# Fitting an antibody to L-rhamnose mutarotase

How does an antibody grip a surface where charged, polar and greasy side chains sit side by side? This largely helical site on L-rhamnose mutarotase from Marinilabiliales poses that problem: covering hydrophobic groups pays, but taking water from their polar neighbours has a cost.

Target sequence: MMEEPSTKKKLQRVCLTLDLVNDPNLISEYKKYHRPANTWEVIIEGIRNAGIEIMDIYNVDNRLFMICEFPSELSLVECWRKMADAPKQDEWAELMAKFQQALPGHKLEWVEMERIFTLNNTN

Starting antibody Fv: VH: QVQLVESGGGVAQPGRSLRLSCAASGFKFKYYSMHWVRQAPGKGLEWVAGISFDGEDKYYTDSVKGRFTISRDNSRSTLYLDINSLRAEDTAVYYCARFDLGKNESAIDLWGLGTLVTVSS VL: DIQVTQSPSSLSAFVGDRVTITCRASQGISNYLNWYQQKPGRAPKLLISSATRLQRGVPSRFTASGSGTHFTLTISSLQPEDFATYYCQQYDSSPRIAFGGGTKVDIK

Folding the sequences together gives this model.
Amino acid sequence: MMEEPSTKKKLQRVCLTLDLVNDPNLISEYKKYHRPANTWEVIIEGIRNAGIEIMDIYNVDNRLFMICEFPSELSLVECWRKMADAPKQDEWAELMAKFQQALPGHKLEWVEMERIFTLNNTN
Amino acid sequence: QVQLVESGGGVAQPGRSLRLSCAASGFKFKYYSMHWVRQAPGKGLEWVAGISFDGEDKYYTDSVKGRFTISRDNSRSTLYLDINSLRAEDTAVYYCARFDLGKNESAIDLWGLGTLVTVSS
Amino acid sequence: DIQVTQSPSSLSAFVGDRVTITCRASQGISNYLNWYQQKPGRAPKLLISSATRLQRGVPSRFTASGSGTHFTLTISSLQPEDFATYYCQQYDSSPRIAFGGGTKVDIK
């Protein structure tokens, strides 16, 4: 007799940041590529197949902020590596790079942020 | 191989309508914003209309607003300009233009050969 | 909308002359200005992007400068193939863009 999993799947949250070139036209174009009708389905499937269950991107001025959630048994490095190998990811990354600006001292990439405060932490 | 080819120009009377078409080939049309730029005989370049790569946002110069409609069919790699209520001042060569928007270059990097619209009574 | 105006509207020059064309914007547009060359019966060709960036294959005798509201295109030693009409074009208000009135460079 197979038992149902006894625990609810736990997600971990990671936050990442990246900039856009500070050009209103480039910022606007970047956002248009993220309209639901314009997202590449093959990229969405690559994200899901990497184990990522939540990916939300926010923008203010030229700054981007991403919330990414995936099962606690995975790591960001594992998810990113699988996503980088997914179909069409290189083509998508090249397109996105037309609008993106590296953070000082970093390659052109999403940079993981340190959580410096959490309201309900008991540790 | 990479090209834009306009068609649909011709002679028309004032008040009539025309549809201009622009066939794109050799590149992924659906990833570029597109524009129409016209040039009256012996005159300079005038931007007429633009459309986002997804077709959702459309923009017009003031003199054609309400008369001209830009549209695109990404499945056929084709850009359109519907010209209504033609006026004598609409007489021009109409160029189809691909705008490459990016941090390294933001400019019209590909032009068609143009199609002539002549409005005469 | 942001307008750009060119001067002069035309000029005549000899081969070997230095030629300067000016483009002025109705408000500050940073470096969001392109230059195009158009020969008779042909579509325009991009020469300069981002106010100063020379496109691949464009001869080094072409230079451009400026930012804000005042821009110049200079041909240091005019060649026979440079006789054409030159247009500036702003893209600060992209996707709404605008061309200057053009400068016709004729052989003397």

Numbering is sequential along each chain. Binder residues are marked heavy or light, and unmarked residues are the target's. All structures and binding changes here are computed predictions, not observations. Each step changes the parent, the best design so far.

## 1. Heavy F53L

Heavy F53, in CDR-H2, rests against E29, K32, Y33 and N38. How does leucine affect binding?

Result: Predicted binding falls sharply, and the parent stays.

The variant cannot be placed reliably on the target. In this parent, leucine may cover too little of the ring's footprint.

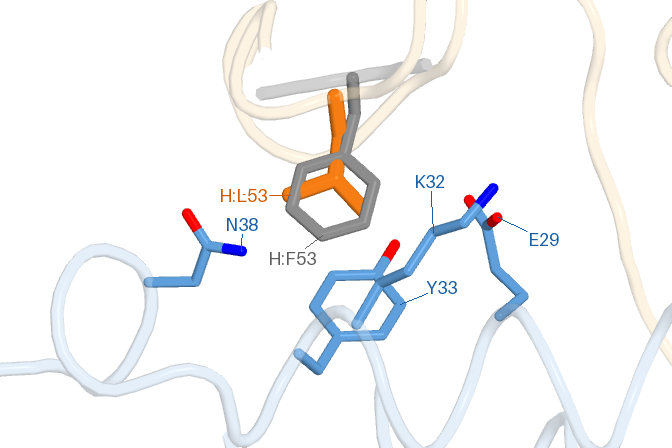
Heavy F53L, with the old side chain gray, the new one orange, and target E29, K32, Y33 and N38 blue. Dashes in these pictures mark polar contacts in a single prediction; the description keeps to bonds found in a majority of the models.

## 2. Heavy Y31I

Heavy Y31, in CDR-H1, touches W40 and makes a backbone hydrogen bond to Y33. Will isoleucine engage the target more strongly?

Result: Yes, predicted binding is stronger, and this becomes the parent.

Heavy I31 keeps the bond and trades W40 for Y33 and L95, where a branched hydrocarbon may fit better. Heavy L101 and light Y91 lose their contacts with N25.

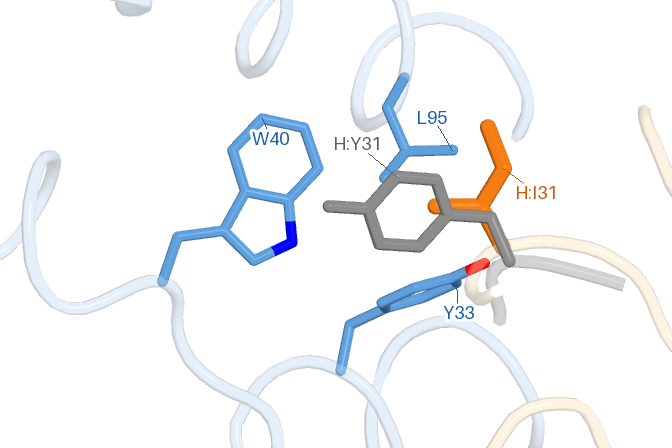
Heavy Y31I with target Y33, W40 and L95.

## 3. Heavy L101F/light Y32H

Heavy L101, in CDR-H3, lies against L26 and E29, while light Y32, in CDR-L1, hydrogen-bonds to D23. Would changing both compromise the hold?

Result: No, the modelled hold tightens, and both changes carry forward.

Heavy F101 adds contact with F99 and a backbone hydrogen bond to K98. Light H32 still bonds to D23, light Y91 regains N25, and heavy I31 stops packing against Y33. The phenyl ring plausibly fills more space, but this step cannot divide the credit.

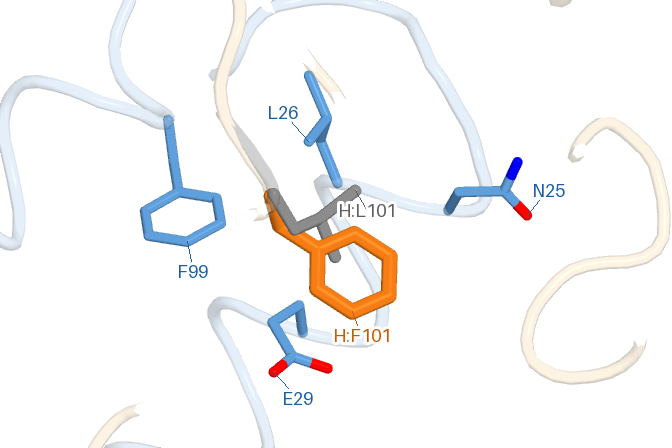
Heavy L101F with target N25, L26, E29 and F99.

## 4. Light H32Y

Light H32 hydrogen-bonds to D23. Is the variant with tyrosine restored a stronger binder?

Result: No, it is predicted to be weaker, so histidine stays.

Tyrosine both bonds to and packs against D23, and the backbone bond to N25 shifts from light Y91 to light D92. Histidine is favored here, though the contacts do not explain why.

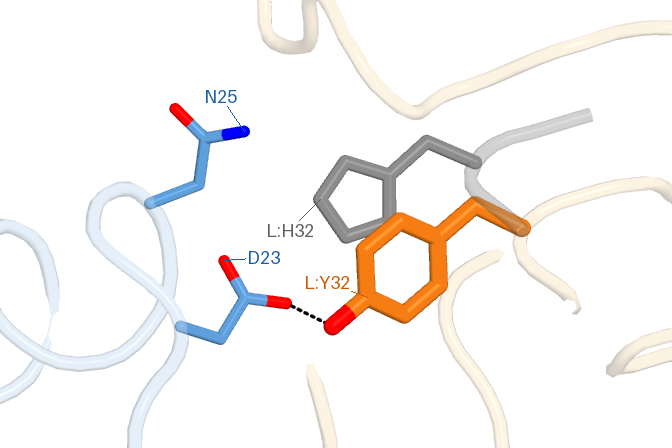
Light H32Y with target D23 and N25.

## 5. Heavy G102F/K103E

In CDR-H3, heavy G102 grazes L26 and K98. Heavy K103 lies against V21 and K98 and hydrogen-bonds to the backbones of A97, K98 and Q100. What does this pair of changes do to binding?

Result: Predicted binding drops steeply, and neither is kept.

No dependable pose emerges. Glutamate may repel the backbone carbonyls that suit lysine, or phenylalanine may crowd the loop.

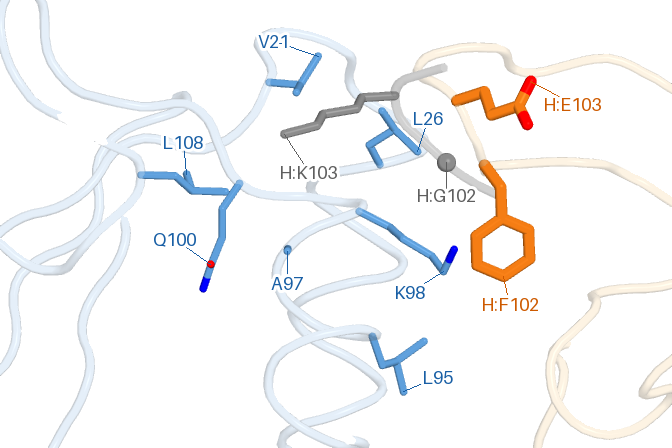
Heavy G102F/K103E with target V21, L26, A97, K98 and Q100.

## 6. Heavy K28L

Heavy K28, in CDR-H1, touches W40 and forms a salt bridge with E91. Will leucine let the antibody bind more strongly?

Result: No, about as strongly in the prediction. The parent stays.

Leucine keeps W40 but gives up the bridge, while heavy I31 packs against Y33 again. The bridge may be worth little, or the packing may offset its loss.

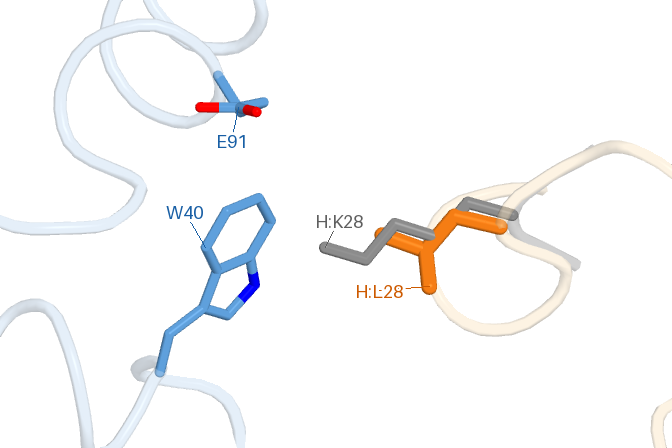
Heavy K28L with target W40 and E91.

## 7. Heavy F53M/D54E

Heavy F53 spans E29, K32, Y33 and N38, and neighbouring heavy D54 forms a salt bridge with R35 and a hydrogen bond with N38. Would these changes loosen the hold?

Result: Yes, the computed hold weakens, and both are dropped.

Methionine reaches only Y33 and N38. Glutamate touches A37 and N38 but loses both polar links, suggesting that length matters as well as charge. Either change could be responsible.

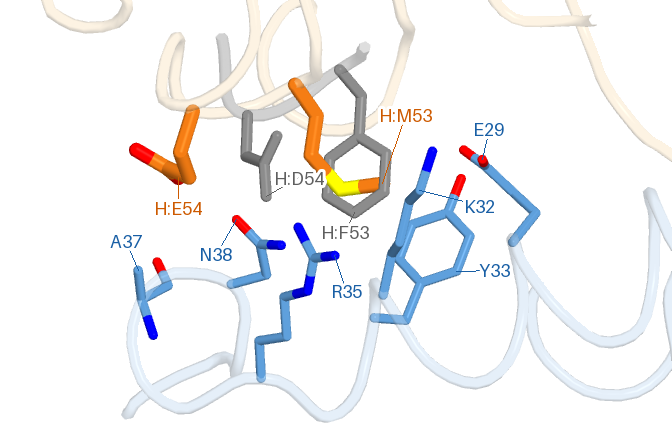
Heavy F53M/D54E with target E29, K32, Y33, R35, A37 and N38.

## 8. Heavy D57F

Heavy D57, in CDR-H2, forms salt bridges with K32 and R35. Is the phenylalanine variant a stronger binder?

Result: No, it is predicted to be far weaker, so aspartate stays.

Its placement is uncertain, but an uncharged ring presumably deprives those positive side chains of a partner.

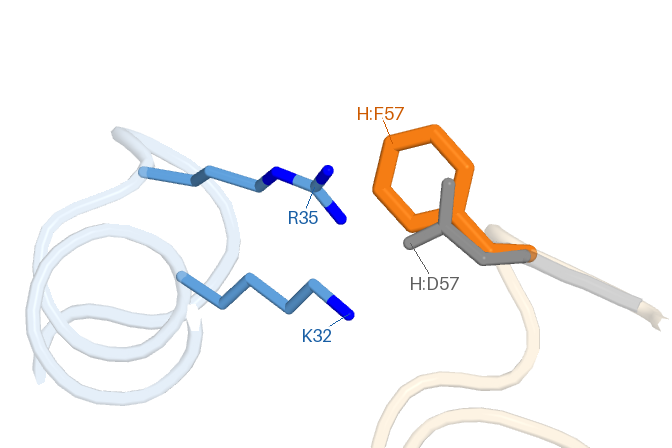
Heavy D57F laid onto the parent's pose, with target K32 and R35.

## 9. Heavy K103Q

Heavy K103 meets V21 and bonds to the backbone at A97, K98 and Q100. How does glutamine alter binding?

Result: Predicted binding decreases, and lysine stays.

Only the V21 contact survives. Lysine's long, positive side chain probably suits the carbonyls at this helix end better than a shorter, neutral amide.

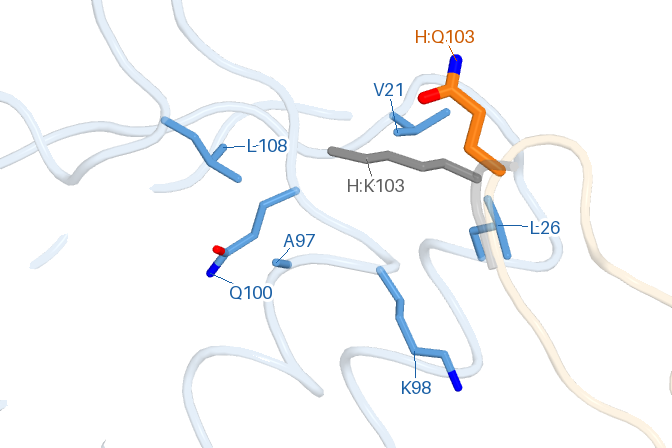
Heavy K103Q with target V21, A97, K98 and Q100.

## 10. Heavy F53V/light Y91N

Heavy F53 covers E29, K32, Y33 and N38, while light Y91, in CDR-L3, makes a backbone hydrogen bond to N25. Will these changes strengthen engagement?

Result: No, modelled binding is much weaker, and the parent stands.

Light N91 preserves the bond, but valine touches only Y33, and heavy D57 loses its bridge to K32. Reduced CDR-H2 contact is a plausible cause, though the light change may contribute.

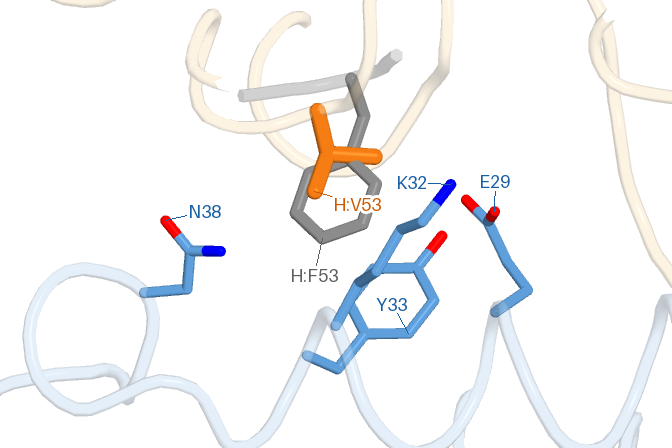
Heavy F53V with target E29, K32, Y33 and N38.

## 11. Heavy K28F/K103S

Heavy K28 contacts W40 and E91, and heavy K103 contacts V21, A97, K98 and Q100. Would replacing both lysines compromise the hold?

Result: Yes, a weaker hold is predicted, so both lysines remain.

Phenylalanine keeps only W40. Serine retains V21 and the backbone bond to K98 but loses A97 and Q100, while heavy F101 loses its bond to K98. Serine is probably too short, consistent with step 9, although its effect is not isolated.

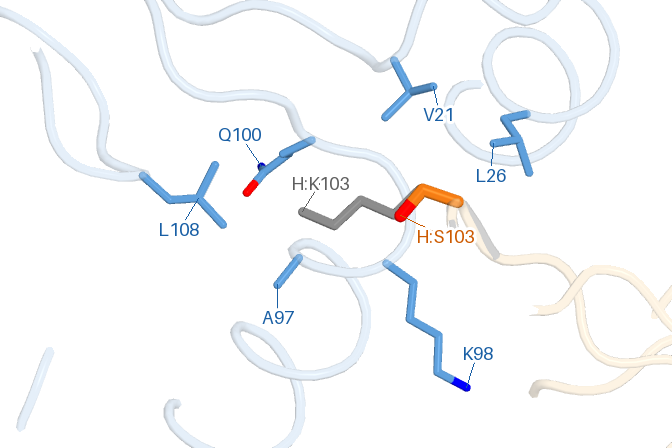
Heavy K103S with target V21, A97, K98 and Q100.

## 12. Heavy I31L

Heavy I31 touches L95 and makes a backbone bond to Y33. Does its isomer, leucine, make a stronger binder?

Result: No, it is expected to bind about as well. Isoleucine stays.

The bond persists without the L95 contact, suggesting that this contact is not essential and may not explain step 2.

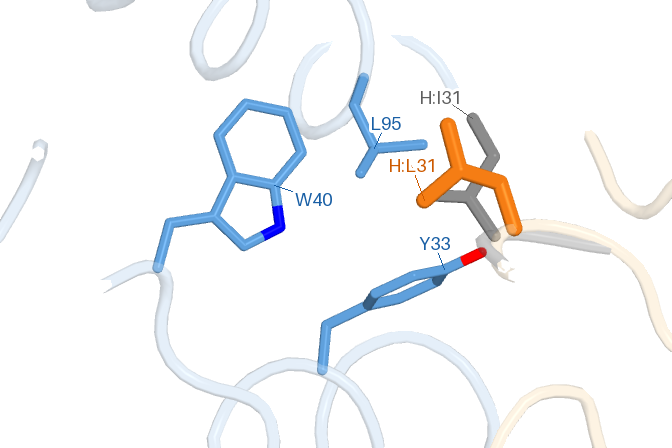
Heavy I31L with target Y33, W40 and L95.

## 13. Heavy F101W/light D92H

Heavy F101 sits against L26, E29 and F99, with a backbone bond to K98. Light D92, in CDR-L3, only brushes N25. What is the impact of changing both?

Result: Predicted binding increases, giving a new parent.

Tryptophan keeps those contacts and adds N25, while light H92 remains peripheral. The broader ring may cover the patch better, but removing the light chain's negative charge could also help.

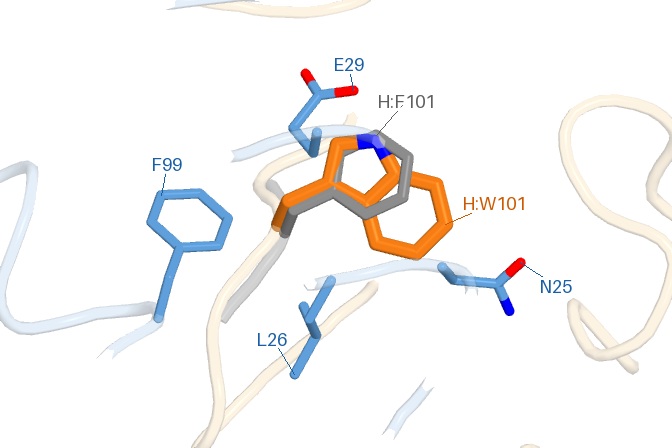
Heavy F101W with target N25, L26, E29 and F99.

## 14. Heavy K30R/F53L

Heavy K30, in CDR-H1, has no lasting target contact, while heavy F53 meets E29, K32, Y33 and N38. Will this pair of changes engage the target more strongly?

Result: No, computed binding is about the same, and the parent stays.

Arginine skims N38, T39 and W40. Leucine keeps only Y33 and N38, and heavy D57 loses K32. The contacts do not explain the contrast with step 1; arginine or the changes adopted since may compensate.

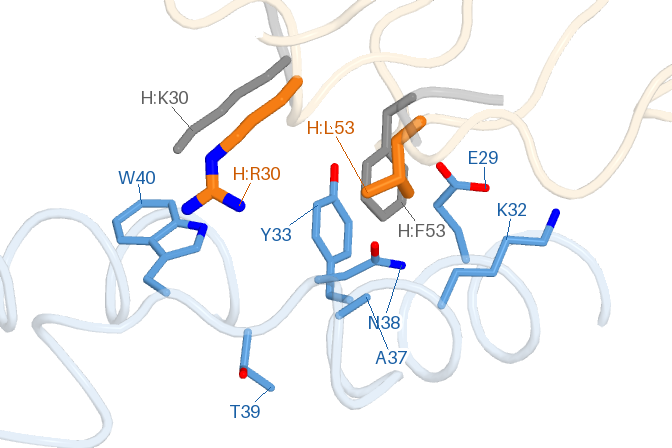
Heavy K30R/F53L with target E29, K32, Y33, N38, T39 and W40.

## What this target wants

The best design comes from step 13. It carries heavy Y31I/L101W and light Y32H/D92H, has a confidently modelled interface, and is predicted to bind far better than the start.

Final sequence: VH: QVQLVESGGGVAQPGRSLRLSCAASGFKFKIYSMHWVRQAPGKGLEWVAGISFDGEDKYYTDSVKGRFTISRDNSRSTLYLDINSLRAEDTAVYYCARFDWGKNESAIDLWGLGTLVTVSS VL: DIQVTQSPSSLSAFVGDRVTITCRASQGISNHLNWYQQKPGRAPKLLISSATRLQRGVPSRFTASGSGTHFTLTISSLQPEDFATYYCQQYHSSPRIAFGGGTKVDIK

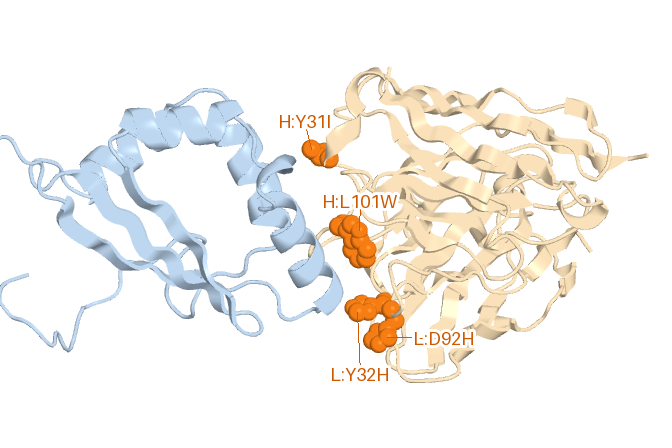
The final complex, with the target pale blue, the binder pale orange, and side chains that differ from the start as orange spheres.

The predictions favor well-placed charges: aspartate at heavy 57 for K32 and R35, lysine at heavy 103 for the backbone at A97 and Q100, and probably aspartate at heavy 54 for R35 and N38. At light 32, facing D23, they prefer histidine to tyrosine.

For packing, they favor isoleucine or leucine at heavy 31 and phenylalanine at heavy 53. A large aromatic at heavy 101, against L26 and F99, also looks favorable, though it and light H92 appear only in paired changes. Heavy 28 tolerates leucine beside W40.

They argue against removing the charges at heavy 57 and 103, and against shrinking heavy 53, which at best breaks even.